Designing a nanobody against a PE family protein from Umezawaea

Target, the Umezawaea PE family protein: MSIDNADPVAVLRTAVQVASAPLFRLNDQPSRRPSPVVGEAVNRALGAFVATARPVQAQLAALISADPLGPVATAVNHVRLAFGHFGTDEDRLDAACAELDAARKALDGQEAEDLPNLHPPIRG

Starting nanobody, numbered sequentially rather than by an antibody scheme: QVQLQESGGGLVQPGGSLTLSCAASGYWSSIFAMGWFRQAPGKENEGVAAIFLGNGVTTYADSVKGRFTISRDNAKDTVYLRMNSLKPEDTAIYYCASTLNPVSVSRRDFYWGQGTQVTVSS

All structures and effects on binding here are computed, not measured, and reflect how a structure prediction model judges the interface.

1. The first step is N55L+V103L. In the binder's CDR2 loop, N55 hydrogen-bonds to target N77 and touches L81, while V103 in CDR3 rests against target A102 and K105. The pair comes out far behind in the prediction, so the starting sequence remains the working design. No reliable pose emerges. Leucine cannot make the side-chain hydrogen bond, but either change could be responsible.

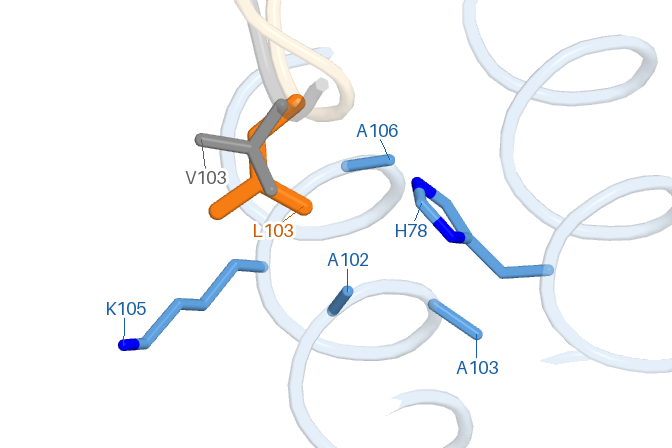
V103L overlaid on the earlier pose near target A102 and K105, with the old side chain gray, the new one orange and target residues blue. Dashes in these pictures mark polar contacts in a single prediction; some don't hold up in repeat predictions, and the text doesn't count them.

2. F32L+N55D changes the CDR1 ring lying against target T74 and H78, together with the asparagine bonded to target N77. This variant is predicted to bind far worse, and its placement is uncertain. A smaller hydrophobic group and a new negative charge are both plausible causes.

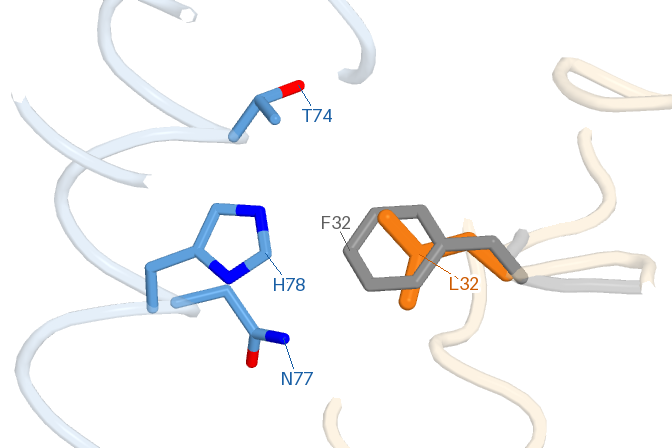
F32L overlaid on the earlier pose, beside target T74, N77 and H78.

3. A50R replaces a CDR2 methyl group nestled against target P68 and L69. The prediction puts it far behind, with no dependable pose. A long, charged side chain probably does not fit this close, nonpolar contact.

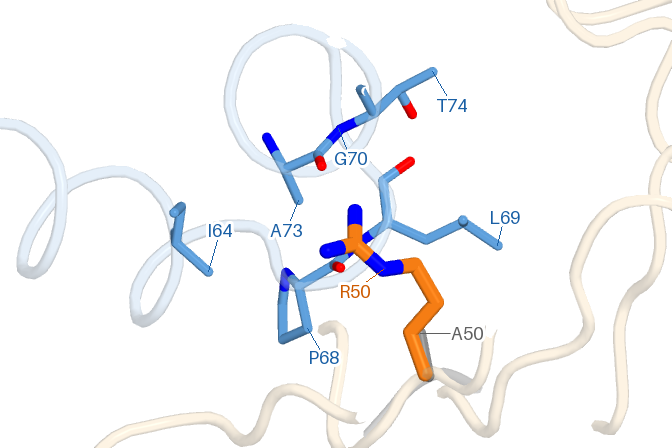
A50R overlaid on the earlier pose, near target I64, P68 and L69.

4. R108N alters a CDR3 arginine that leans on target L118. Predicted binding is far worse, and the binder cannot be placed with confidence. Asparagine gives up both length and positive charge, either of which may matter.

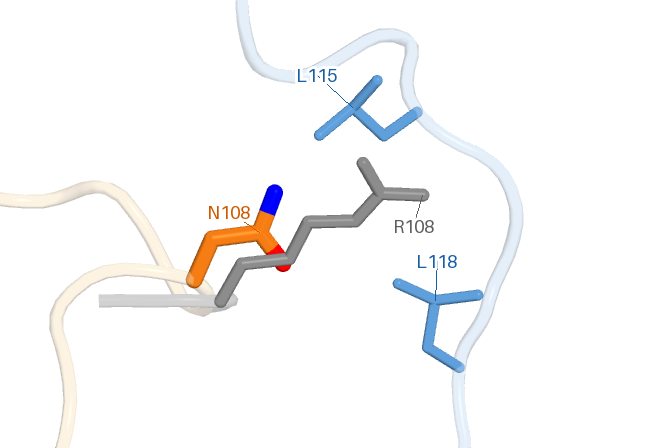
R108N overlaid on the earlier pose, with target L115 and L118.

5. F52M+R108G changes the same arginine along with a CDR2 ring that spans target L69, A73, T74 and N77. The design comes out far behind in the prediction and has no trustworthy pose. Losing the broad ring may hurt, although step 4 suggests that the change at 108 could suffice.

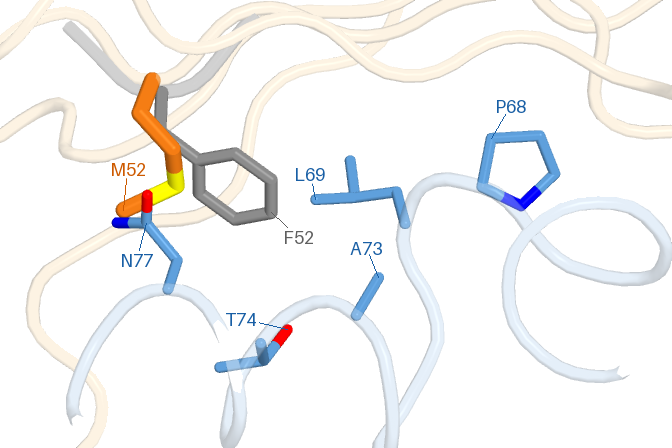
F52M overlaid on the earlier pose, among target L69, A73, T74 and N77.

6. P102R+R108K replaces a CDR3 proline whose backbone hydrogen-bonds to target H78, and the arginine beside target L118. The pair is predicted to bind better, and both changes enter the working design. Binder R102 keeps the backbone bond, lies along H78 and forms a salt bridge with target E99. Binder A33 now touches target L69, while K108 has no lasting contact. The new charge pair is a likely source of the gain, but this step does not separate the two changes.

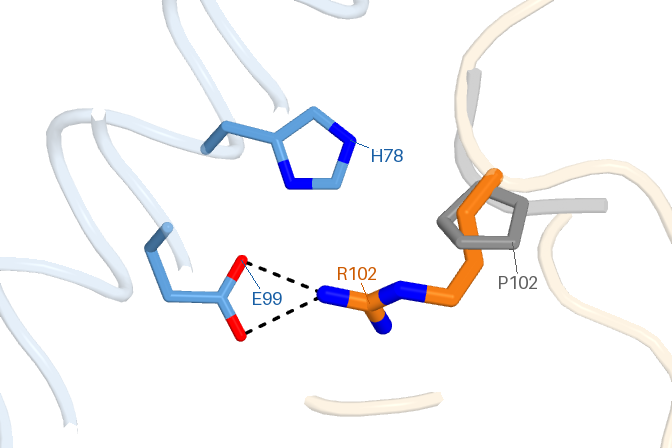
P102R with target H78 and E99.

7. V103F+S104Y puts two aromatic rings into CDR3. V103 touches target A102 and K105, whereas S104 has no steady partner. The result comes out behind in the prediction. F103 keeps the same neighbours and Y104 reaches target E113, but binder V105 loses target P71. The added bulk may disturb how the loop sits.

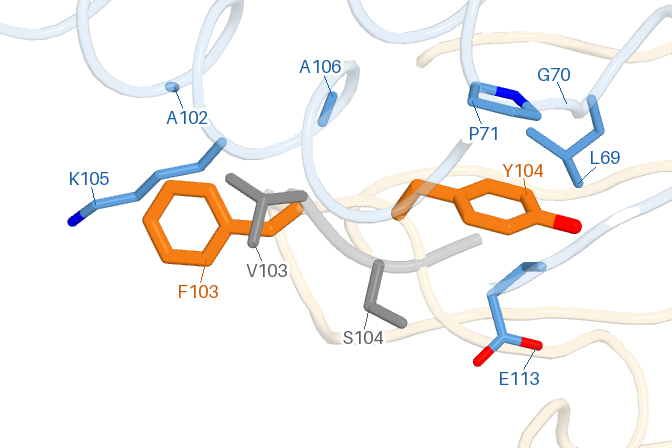
V103F+S104Y with target P71, A102, K105 and E113.

8. N55E+V105N changes the hydrogen-bond partner of target N77 and a CDR3 valine seated on target G70, P71 and T74. It is predicted to bind far worse. The pose shifts: E55 touches target L81 without bonding to N77, N105 only grazes target A106, and binder A33 leaves target L69. Losing the hydrogen bond, the nonpolar seat or both could explain this.

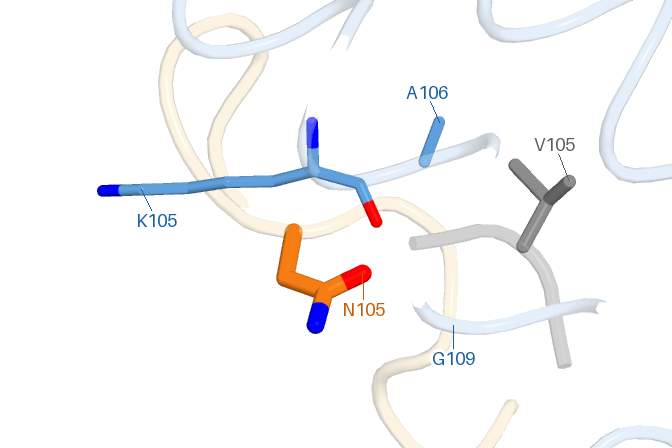
V105N near target K105, A106 and G109, with the old binder overlaid on the new pose.

9. R102S replaces the arginine that engages target H78 and E99. The variant falls far behind in the prediction. Serine merely brushes target T74, H78 and A102, and both the salt bridge and the backbone bond disappear. Binder V105 also loses target G70. This single change supports the inference that R102 contributes to the gain in step 6.

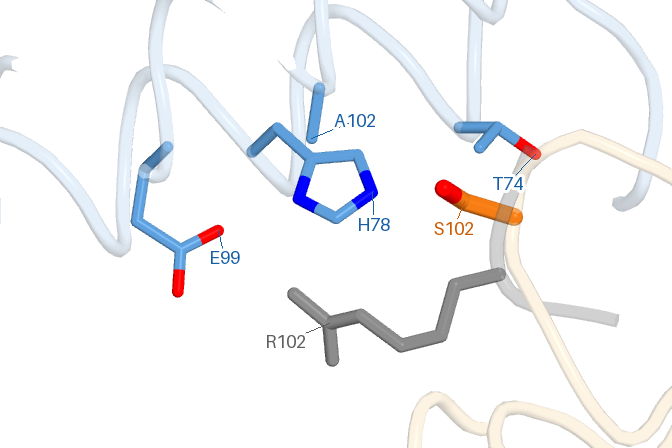
R102S with target T74, H78, E99 and A102.

10. R102V+K108R exchanges the partner of target H78 and E99 for valine, and restores arginine where lysine has no steady contact. The design is predicted to bind far worse, with no reliable pose. Valine cannot pair with E99, and arginine at 108 apparently does not compensate.

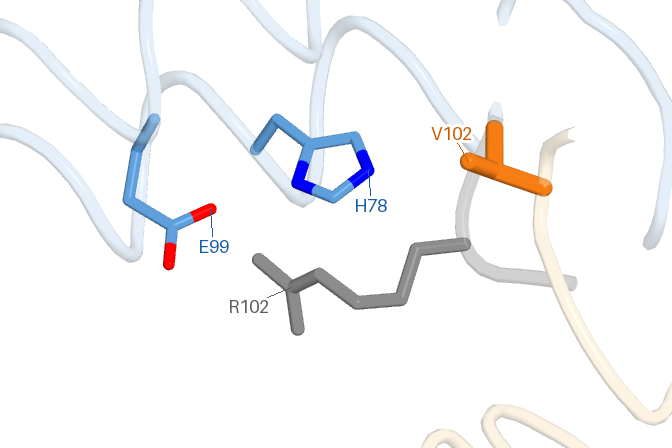
R102V overlaid on the earlier pose, beside target H78 and E99.

11. N55S+T59I makes two changes in CDR2. N55 contacts target N77 and L81, while T59 touches target I64 and P68 and hydrogen-bonds to the P68 backbone. In the prediction, the pair comes out far behind. S55 preserves the bond to N77 and the contact with L81, whereas I59 keeps its packing but loses the backbone bond. That points toward the missing threonine hydroxyl, without clearing serine.

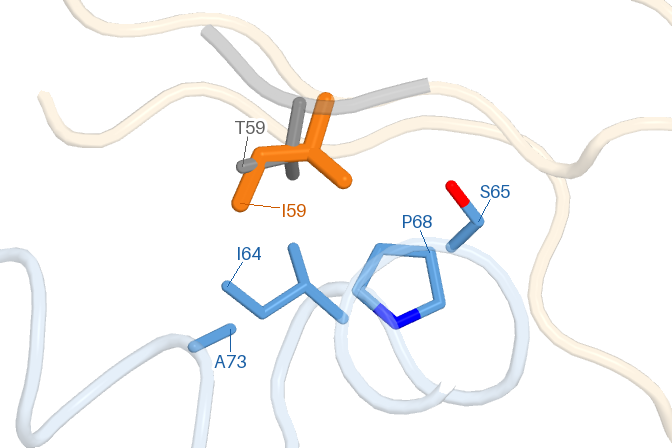
T59I with target I64, S65, P68 and A73.

12. F52G+R102G removes the ring covering target L69, A73, T74 and N77, and the arginine paired with target E99. Binding is predicted to be far worse, and no convincing pose remains. Two large contact surfaces vanish together, and glycine may also loosen both loops.

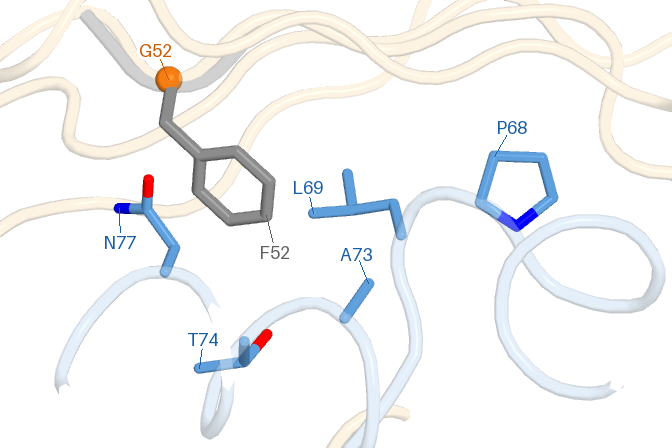
F52G overlaid on the earlier pose, among target L69, A73, T74 and N77.

13. M34S shortens a CDR1 residue that only skims target L69. It comes out about level in the prediction, and the working design keeps M34. Serine skims L69 too, while binder D62 loses its packing against target S65. The side chain at 34 seems to contribute little to the interface.

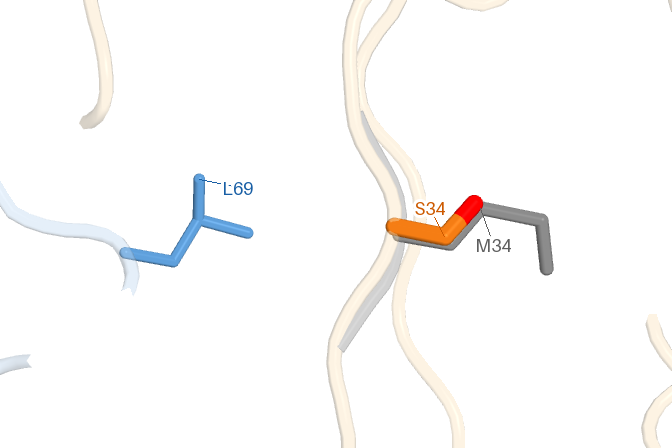
M34S beside target L69.

14. F32G removes the CDR1 ring resting on target T74 and H78. The variant is predicted to bind far worse. Glycine makes no lasting contact, and other packing is lost, including that of binder V57 on target R80. New contacts, such as binder F37 with target L69, do not make up for it. The ring probably helps seat the binder against the target helix.

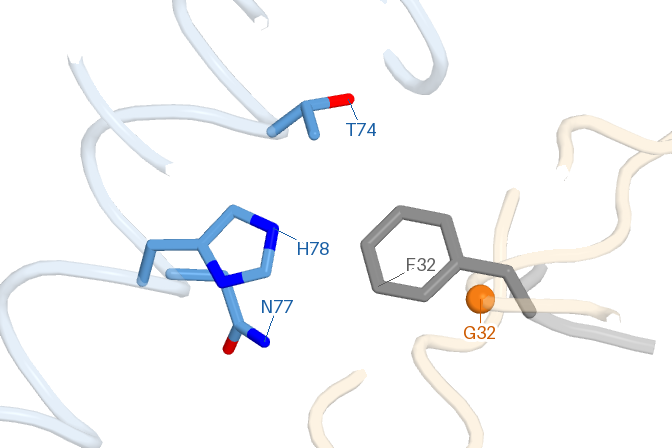
F32G with target T74, N77 and H78.

15. T59V swaps the hydroxyl for a methyl in the residue that touches target I64 and bonds to the P68 backbone. This comes out far behind in the prediction. Valine still touches I64 and P68, but the hydrogen bond is gone and the pose shifts. Since valine is nearly the same shape as threonine, the hydroxyl is probably what matters, in agreement with step 11.

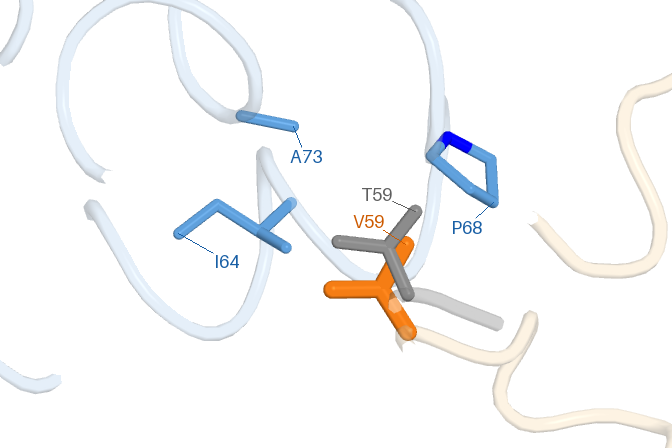
T59V with target I64, P68 and A73.

16. V57M lengthens a CDR2 side chain that touches target R80. It is predicted to bind better and joins the working design. Methionine keeps R80 and also reaches target V76 and N77, while binder R107 gains contact with target L118. The flexible, nonpolar chain likely covers helix surface that valine is too short to reach.

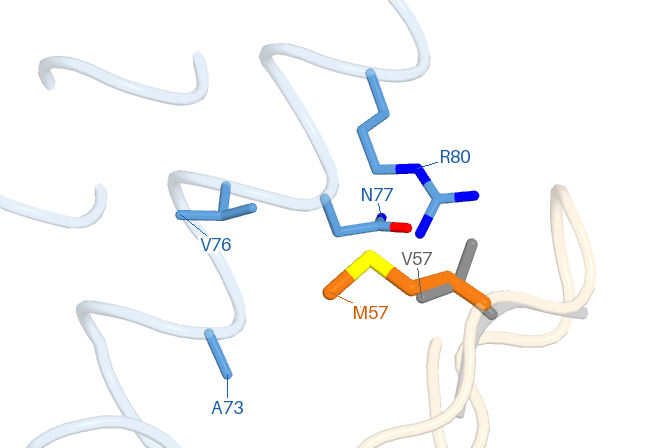
V57M with target A73, V76, N77 and R80.

17. R107K changes a CDR3 arginine that forms a salt bridge with target D67 and touches L118. Predicted binding is about the same, so R107 stays. Lysine keeps the salt bridge without the L118 contact, suggesting that either positive side chain serves here.

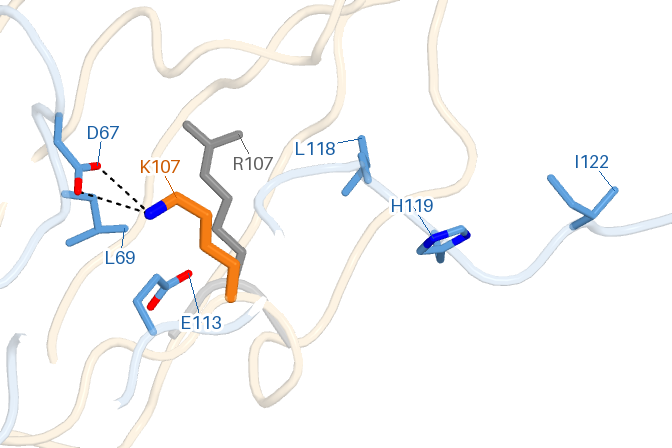
R107K with target D67, L69 and L118.

The best design carries V57M+P102R+R108K. It comes out far ahead of the starting nanobody in the prediction, with a confidently modelled interface.

Final sequence: QVQLQESGGGLVQPGGSLTLSCAASGYWSSIFAMGWFRQAPGKENEGVAAIFLGNGMTTYADSVKGRFTISRDNAKDTVYLRMNSLKPEDTAIYYCASTLNRVSVSRKDFYWGQGTQVTVSS

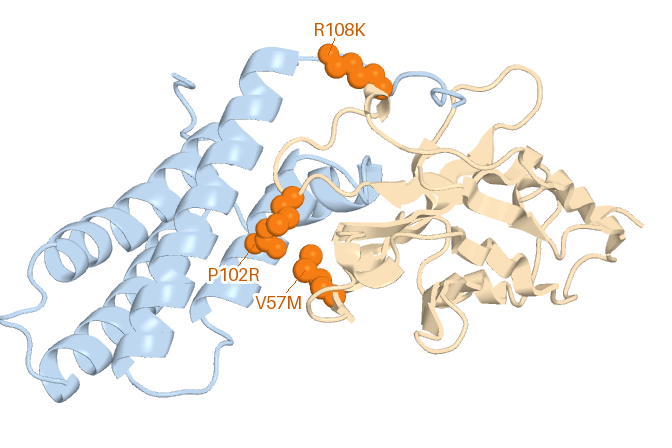
The whole final complex, with the target pale blue, the binder pale orange and the side chains of V57M+P102R+R108K as orange spheres.

Along the target helix from A73 to L81, the predictions favor broad packing: phenylalanine at binder position 32 and a long, nonpolar methionine at 57. Binder F52 and N55 also sit on this helix, and V103 and V105 supply compact nonpolar contacts from CDR3. Keeping these four is prudent, although each is only ever changed alongside another residue.

At the target loop from D67 to L69, the predictions favor a small residue at binder position 50, threonine at 59 to bond with the P68 backbone, and arginine or lysine at 107 opposite D67. They also favor arginine at 102, which can lie along target H78 and reach E99. At 108, arginine or lysine appears acceptable, for reasons the contacts do not explain.

The changes to avoid, according to the predictions, are a bulky charged residue at 50, a purely nonpolar substitute at 59, loss of the ring at 32, short neutral replacements at 102 or 108, and paired aromatics at 103 and 104.